# Nanobody variants against poxvirus glutaredoxin-1

Target, glutaredoxin-1 from Poxviridae: MAQKFVTDKIKEDRITLFIKEGCPFCKRAIDFLTQRQFRKYKLSIYDIAEFKQEHELRDYFYTSTGANTVPRIFIGLTSIGGYSDMIELYQTGELYDMISVAKC

Starting nanobody, numbered sequentially: EVQLQASGGGFVQPGGSLRLSCAASGSTDSINFIGWFRQAPGKEREFVSAILWDGGSFSYYADSVKGRFTISRDNSKNTVYLQMNSLRAEDTATYYCAPIGELLFGLSYDYWGQGTQVTVSS

Predicted complex (target, then binder):
Amino acid sequence: MAQKFVTDKIKEDRITLFIKEGCPFCKRAIDFLTQRQFRKYKLSIYDIAEFKQEHELRDYFYTSTGANTVPRIFIGLTSIGGYSDMIELYQTGELYDMISVAKC
Amino acid sequence: EVQLQASGGGFVQPGGSLRLSCAASGSTDSINFIGWFRQAPGKEREFVSAILWDGGSFSYYADSVKGRFTISRDNSKNTVYLQMNSLRAEDTATYYCAPIGELLFGLSYDYWGQGTQVTVSS
């Protein structure tokens, strides 16, 4: 159930965010990825409240990505973690490489 | 560039409903969010709601309209809708729709064209 929810939404050609309303790092992640430099990449955003059993979805995130927090960020089908992880990849120059590999 | 045109305003009694439309023309490929804003005479323009144009079901509402207003989209018609229910006198304003260029939460909003008047009065 939780795995299907996630795998139905992530796709090879885009960046996917799983967020929750009111989450400050979710807001920062959205604003970061909607900057002009990322405009050409497809972006999907889903609130985890869409999934009825939130704890089950967070448990799946923990086992599949290493943390149960939001935002959960996927470049194509690959998890890159949360907001801090994304910023670190950006600062090292790796984020664009990952986007290129994912064919976003 | 995208061109956005708001319509559907009118006169309604308190507790009534209206549906506003925001029709897009031109290129929509670079739109992330479309937002609704409103301005009453003598007041500052305020954010009402925004929706992700393509890429899921994400939408966002100002606290003052949560539970009463619903934003939606129909990309086959290049149109965003704002369903306004349980209208109150304080909802009286000119309503505008506009593309949100970069920052949704960092308050980076662009200028909008003509709006549509919503008047809630007994």

Every complex here is a computer model, and every binding outcome is predicted rather than measured.

## Variant 1

How does G106Y, in the binder's CDR3, affect binding?

Prediction: The variant binds more weakly than the starting design. The backbone of G106 hydrogen-bonds to target D31. With tyrosine, no reliable pose emerges, perhaps because the ring crowds the loop.

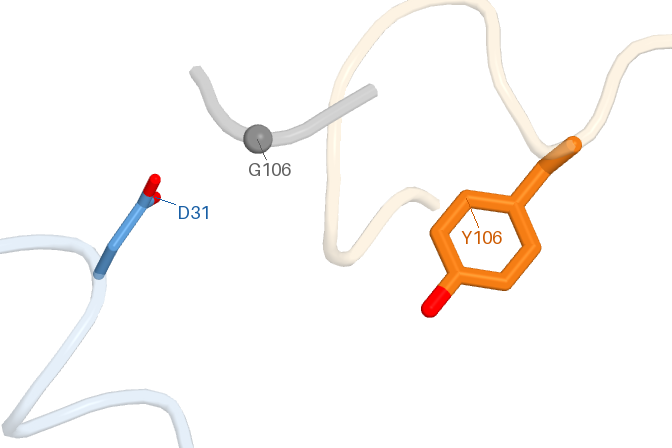
G106Y overlaid on the earlier pose near target D31, with the old side chain gray, the new one orange and target residues blue. Dashes in these pictures mark polar contacts in a single prediction; the text goes by what most predictions agree on, which may be fewer bonds.

## Variant 2

What does G55S do in CDR2?

Prediction: Binding is much weaker. G55 makes a backbone-to-backbone hydrogen bond with I45, on a target strand, while the serine variant cannot be placed with confidence. The loop may need a backbone shape that glycine adopts most easily.

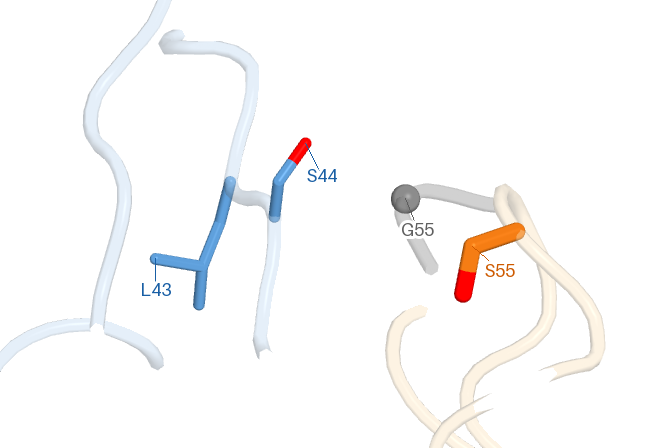
G55S overlaid on the earlier pose near target L43 and S44.

## Variant 3

How does L103I, a swap between isomers in CDR3, fare?

Prediction: It binds more weakly. Both side chains rest against target D31, but the variant loses hydrogen bonds from S57 to target E50 and from G101 to target R39, along with E102's packing on target R36. Branching next to the backbone may shift the loop.

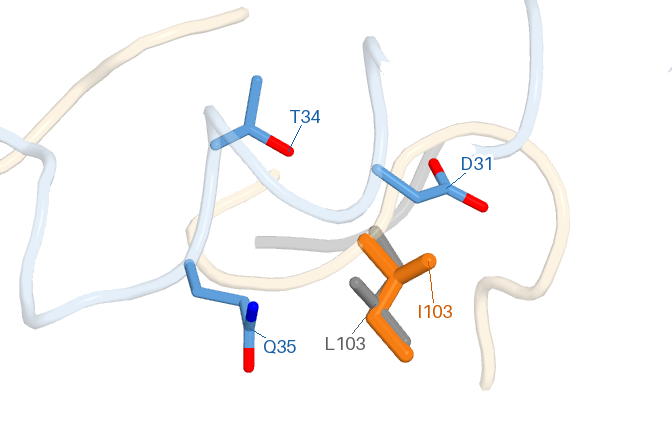
L103I beside target D31, T34 and Q35.

## Variant 4

What if L103I is paired with S30T in CDR1?

Prediction: The pair also binds more weakly than the starting design. S30 originally lies against target R39, but the new pose is uncertain. L103I is unfavorable alone, so threonine's contribution is unclear.

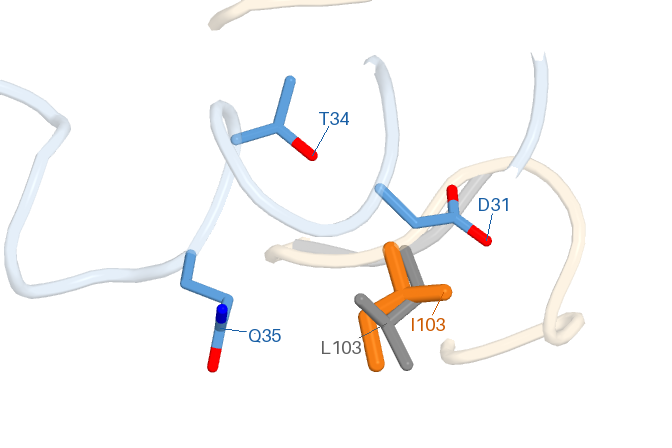
L103I with target D31, T34 and Q35.

## Variant 5

What follows from combining F58L in CDR2 with E102P in CDR3?

Prediction: Binding becomes far weaker, with no dependable pose. F58 covers hydrophobic target residues I19, I30 and I45, while E102 hydrogen-bonds through its backbone to target T34 and touches R36. Leucine offers less surface, and proline lacks a backbone NH; either could be responsible.

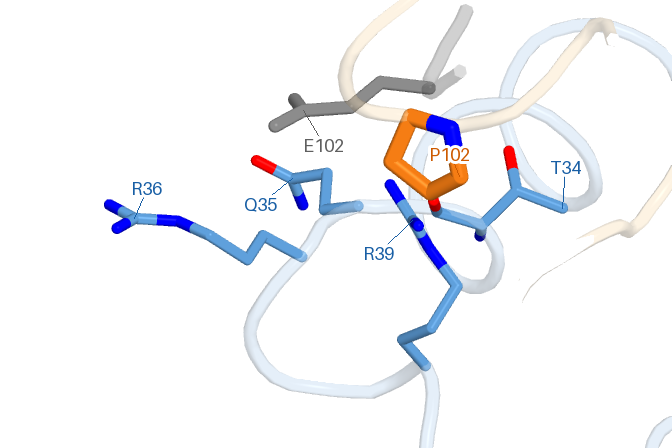
E102P overlaid on the earlier pose near target T34, Q35, R36 and R39.

## Variant 6

How does a long, positive side chain, G55R, fare in CDR2?

Prediction: The nanobody binds much more weakly. No trustworthy pose replaces the one with G55 bonded to target I45. Nearby target R14 and K42 might repel arginine, but the similar result with serine points toward losing glycine itself.

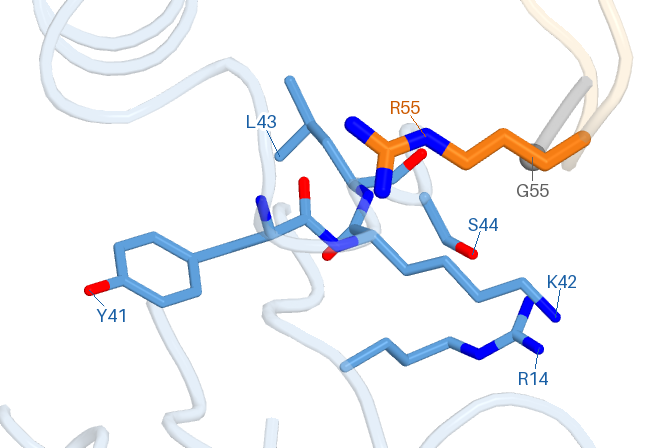
G55R overlaid on the earlier pose near target R14 and Y41 through S44.

## Variant 7

What happens when CDR3 takes both F105W and G106F?

Prediction: This variant binds far more weakly and has no well-defined pose. F105 lies across K27, I30 and D31 of a target helix, and both original residues hydrogen-bond to D31 through their backbones. The added bulk may not fit, though the mutations' effects cannot be separated.

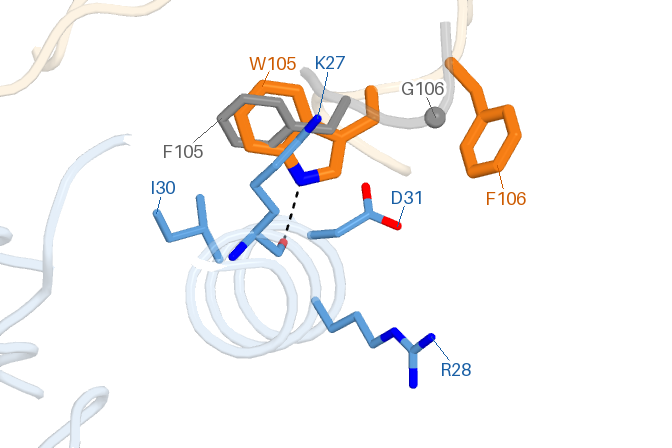
F105W and G106F beside target K27, R28, I30 and D31.

## Variant 8

What is the effect of G101W in CDR3?

Prediction: The variant binds more tightly and becomes the current lead. G101 offers a backbone hydrogen bond to target R39, whereas tryptophan packs against both R36 and R39. Its broad ring plausibly suits their long, flat-tipped side chains. Binder N32 also gains hydrogen bonds to the backbone of target Y41 and L43, although those from S57 to target E50 and from E102 to target T34 disappear.

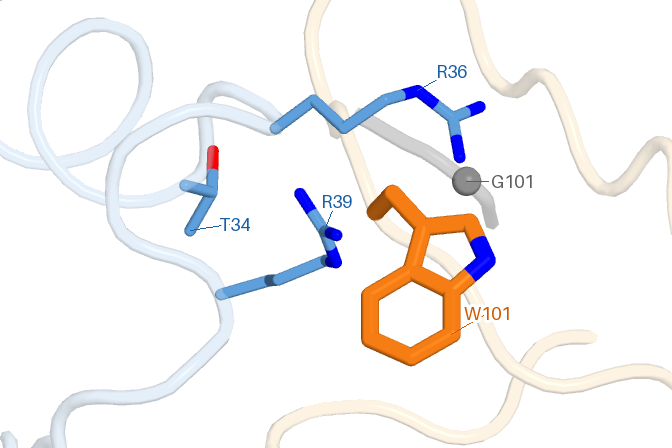
G101W beside target T34, R36 and R39.

## Variant 9

With W101 in place, how does the negative charge of G55D fare?

Prediction: Binding is much weaker than with the current lead, and the pose is unresolved. Neutral, positive and negative replacements now give the same result, suggesting that G55's flexibility or small size matters more than charge near target I45.

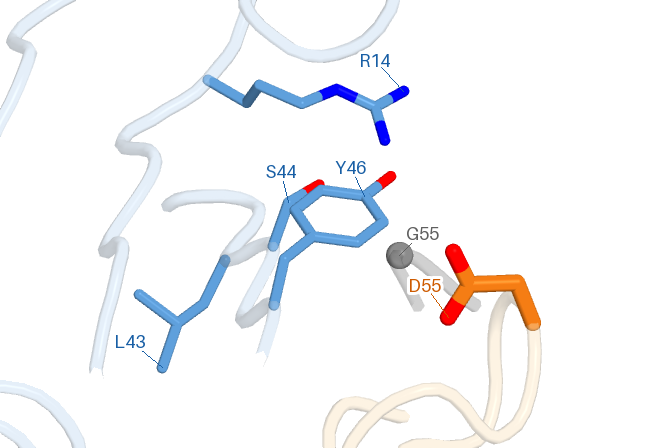
G55D overlaid on the earlier pose near target R14, L43, S44 and Y46.

## Variant 10

What does lengthening a CDR1 amide with N32Q do?

Prediction: It makes the nanobody bind more weakly. N32 hydrogen-bonds to the backbone of target Y41 and L43, which glutamine only grazes; the extra carbon probably misplaces the amide. W101 also loses contact with target R36, although E102 gains a salt bridge there.

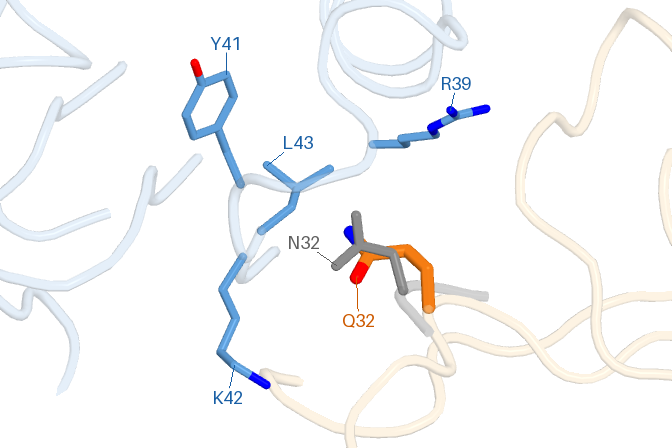
N32Q beside target R39, Y41, K42 and L43.

## Variant 11

How do L52N in CDR2 and L103G in CDR3 perform together?

Prediction: They make the variant bind much more tightly, and both enter the current lead. L52 packs against target S44 and I45; asparagine keeps the I45 contact and hydrogen-bonds to the backbone of L43 and I45. L103 only brushes the target helix, whereas glycine makes a backbone-to-backbone bond with T34.

Binder D54 gains contacts with target R14 and K42, while the bonds from G55 to target I45 and from N32 to target L43 are lost. A closer fit to the target's backbone may explain the gain, but neither mutation can be credited alone.

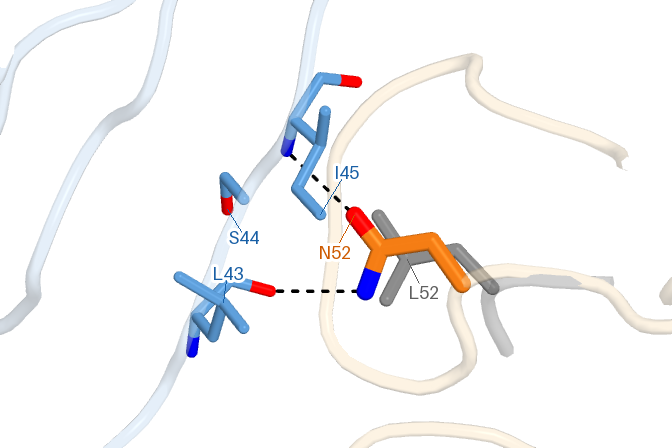
L52N beside target L43, S44 and I45.

## Variant 12

What comes of making G103Q and F105Y together in CDR3?

Prediction: The result binds far more weakly than the current lead. Glutamine touches target D31 and Q35 but gives up glycine's bond to T34, and binder D54 loses its bond to target R14. Tyrosine keeps phenylalanine's contacts, which casts suspicion on G103Q without isolating it.

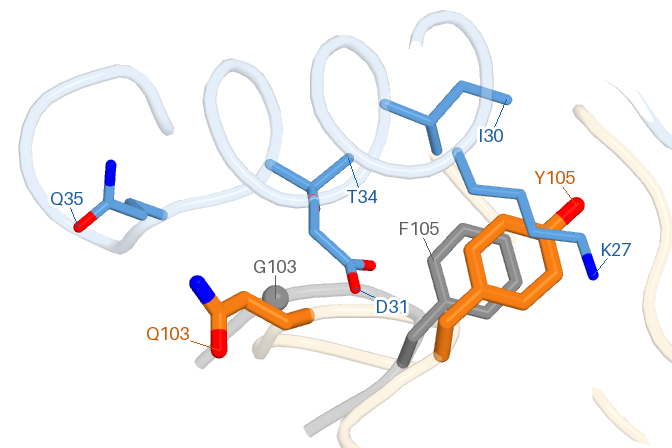
G103Q and F105Y beside target K27, I30, D31, T34 and Q35.

## Variant 13

How does S30E in CDR1 change binding?

Prediction: Binding is tighter, and E30 joins the current lead. Serine scarcely reaches target R39 and K40. Glutamate packs against both and forms a salt bridge with R39, so its length and negative charge appear to suit this basic loop.

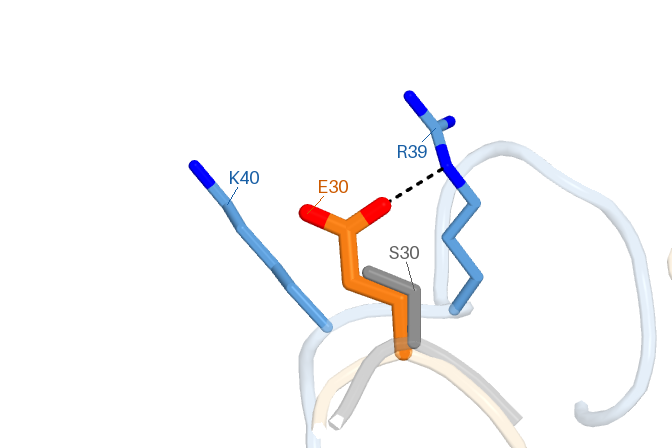
S30E beside target R39 and K40.

## Variant 14

What happens with F105L alone in CDR3?

Prediction: The nanobody binds more weakly. Leucine keeps the contacts with target K27 and D31 but misses I30, suggesting that the ring's reach matters. Contacts also shift elsewhere, with binder D54 leaving target R14 and K42.

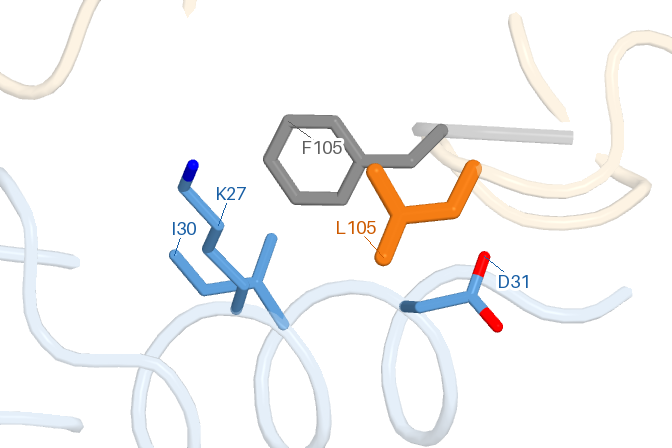
F105L beside target K27, I30 and D31.

## Variant 15

How does the charge reversal D54R fare in CDR2?

Prediction: Weaker binding follows. D54 packs against target K42 and L43, hydrogen-bonds to the L43 backbone, and bonds to R14 through its own backbone. Arginine makes only glancing contact with target R14 and S44, and is probably too long and too positive here.

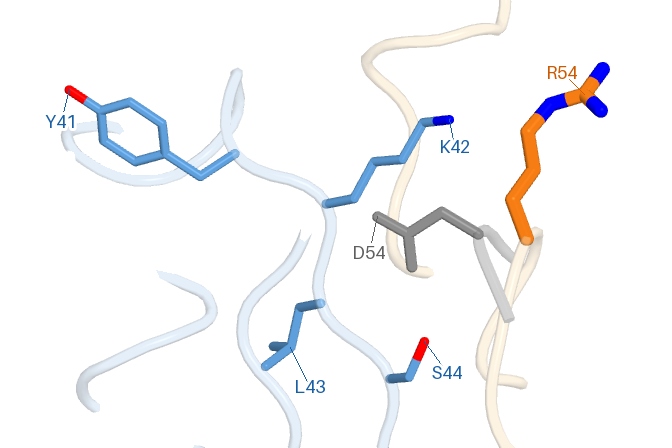
D54R beside target Y41, K42, L43 and S44.

## Variant 16

What does S57Y do in CDR2?

Prediction: This variant binds much more weakly. In the current lead, S57 hydrogen-bonds to target E50 and pairs backbone-to-backbone with I45. Tyrosine loses both interactions and just skims target I45 and Y46, while N52 and D54 also lose contacts. The ring may push CDR2 off the strand.

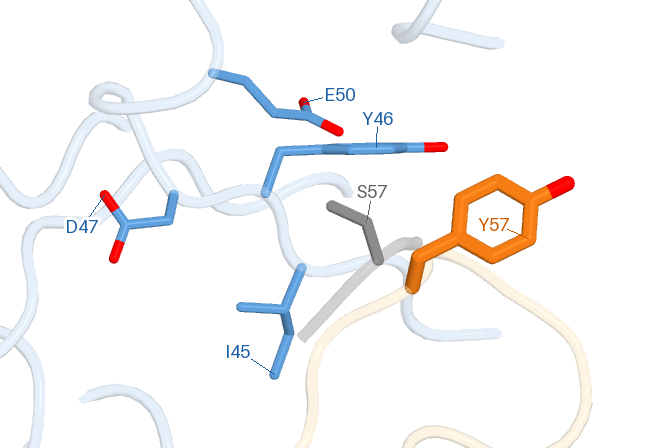
S57Y beside target I45, Y46, D47 and E50.

## What the target wants

The best design carries S30E, L52N, G101W and L103G, and is predicted to bind much more tightly than the start.

Final sequence: EVQLQASGGGFVQPGGSLRLSCAASGSTDEINFIGWFRQAPGKEREFVSAINWDGGSFSYYADSVKGRFTISRDNSKNTVYLQMNSLRAEDTATYYCAPIWEGLFGLSYDYWGQGTQVTVSS

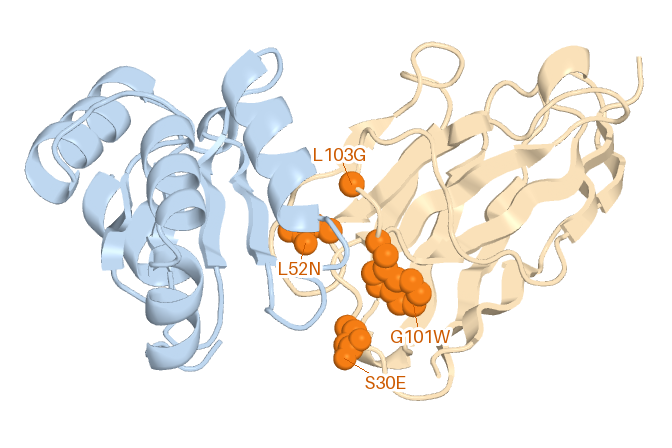
The final complex, with the target pale blue, the binder pale orange and side chains that differ from the start as orange spheres.

Along the target's Y41–Y46 stretch, the predictions favor short polar side chains that can hydrogen-bond: binder N32, N52, D54 and S57, with glycine at 55. Binder F58 covers the hydrophobic patch of target I19, I30 and I45.

On the target's K27–T34 helix, they favor phenylalanine at binder position 105 and glycines at 103 and 106, whose backbones bond to target T34 and D31. Support for N52 and G103 comes from their joint introduction.

At the target's basic R36–K40 loop, they favor a broad aromatic at binder position 101 and an acid at 30, with binder E102 and D110 forming salt bridges to target R36.

The models argue against replacing binder G55, adding bulk at 57 or 106, lengthening N32, shrinking F105, or putting isoleucine at 103 or arginine at 54.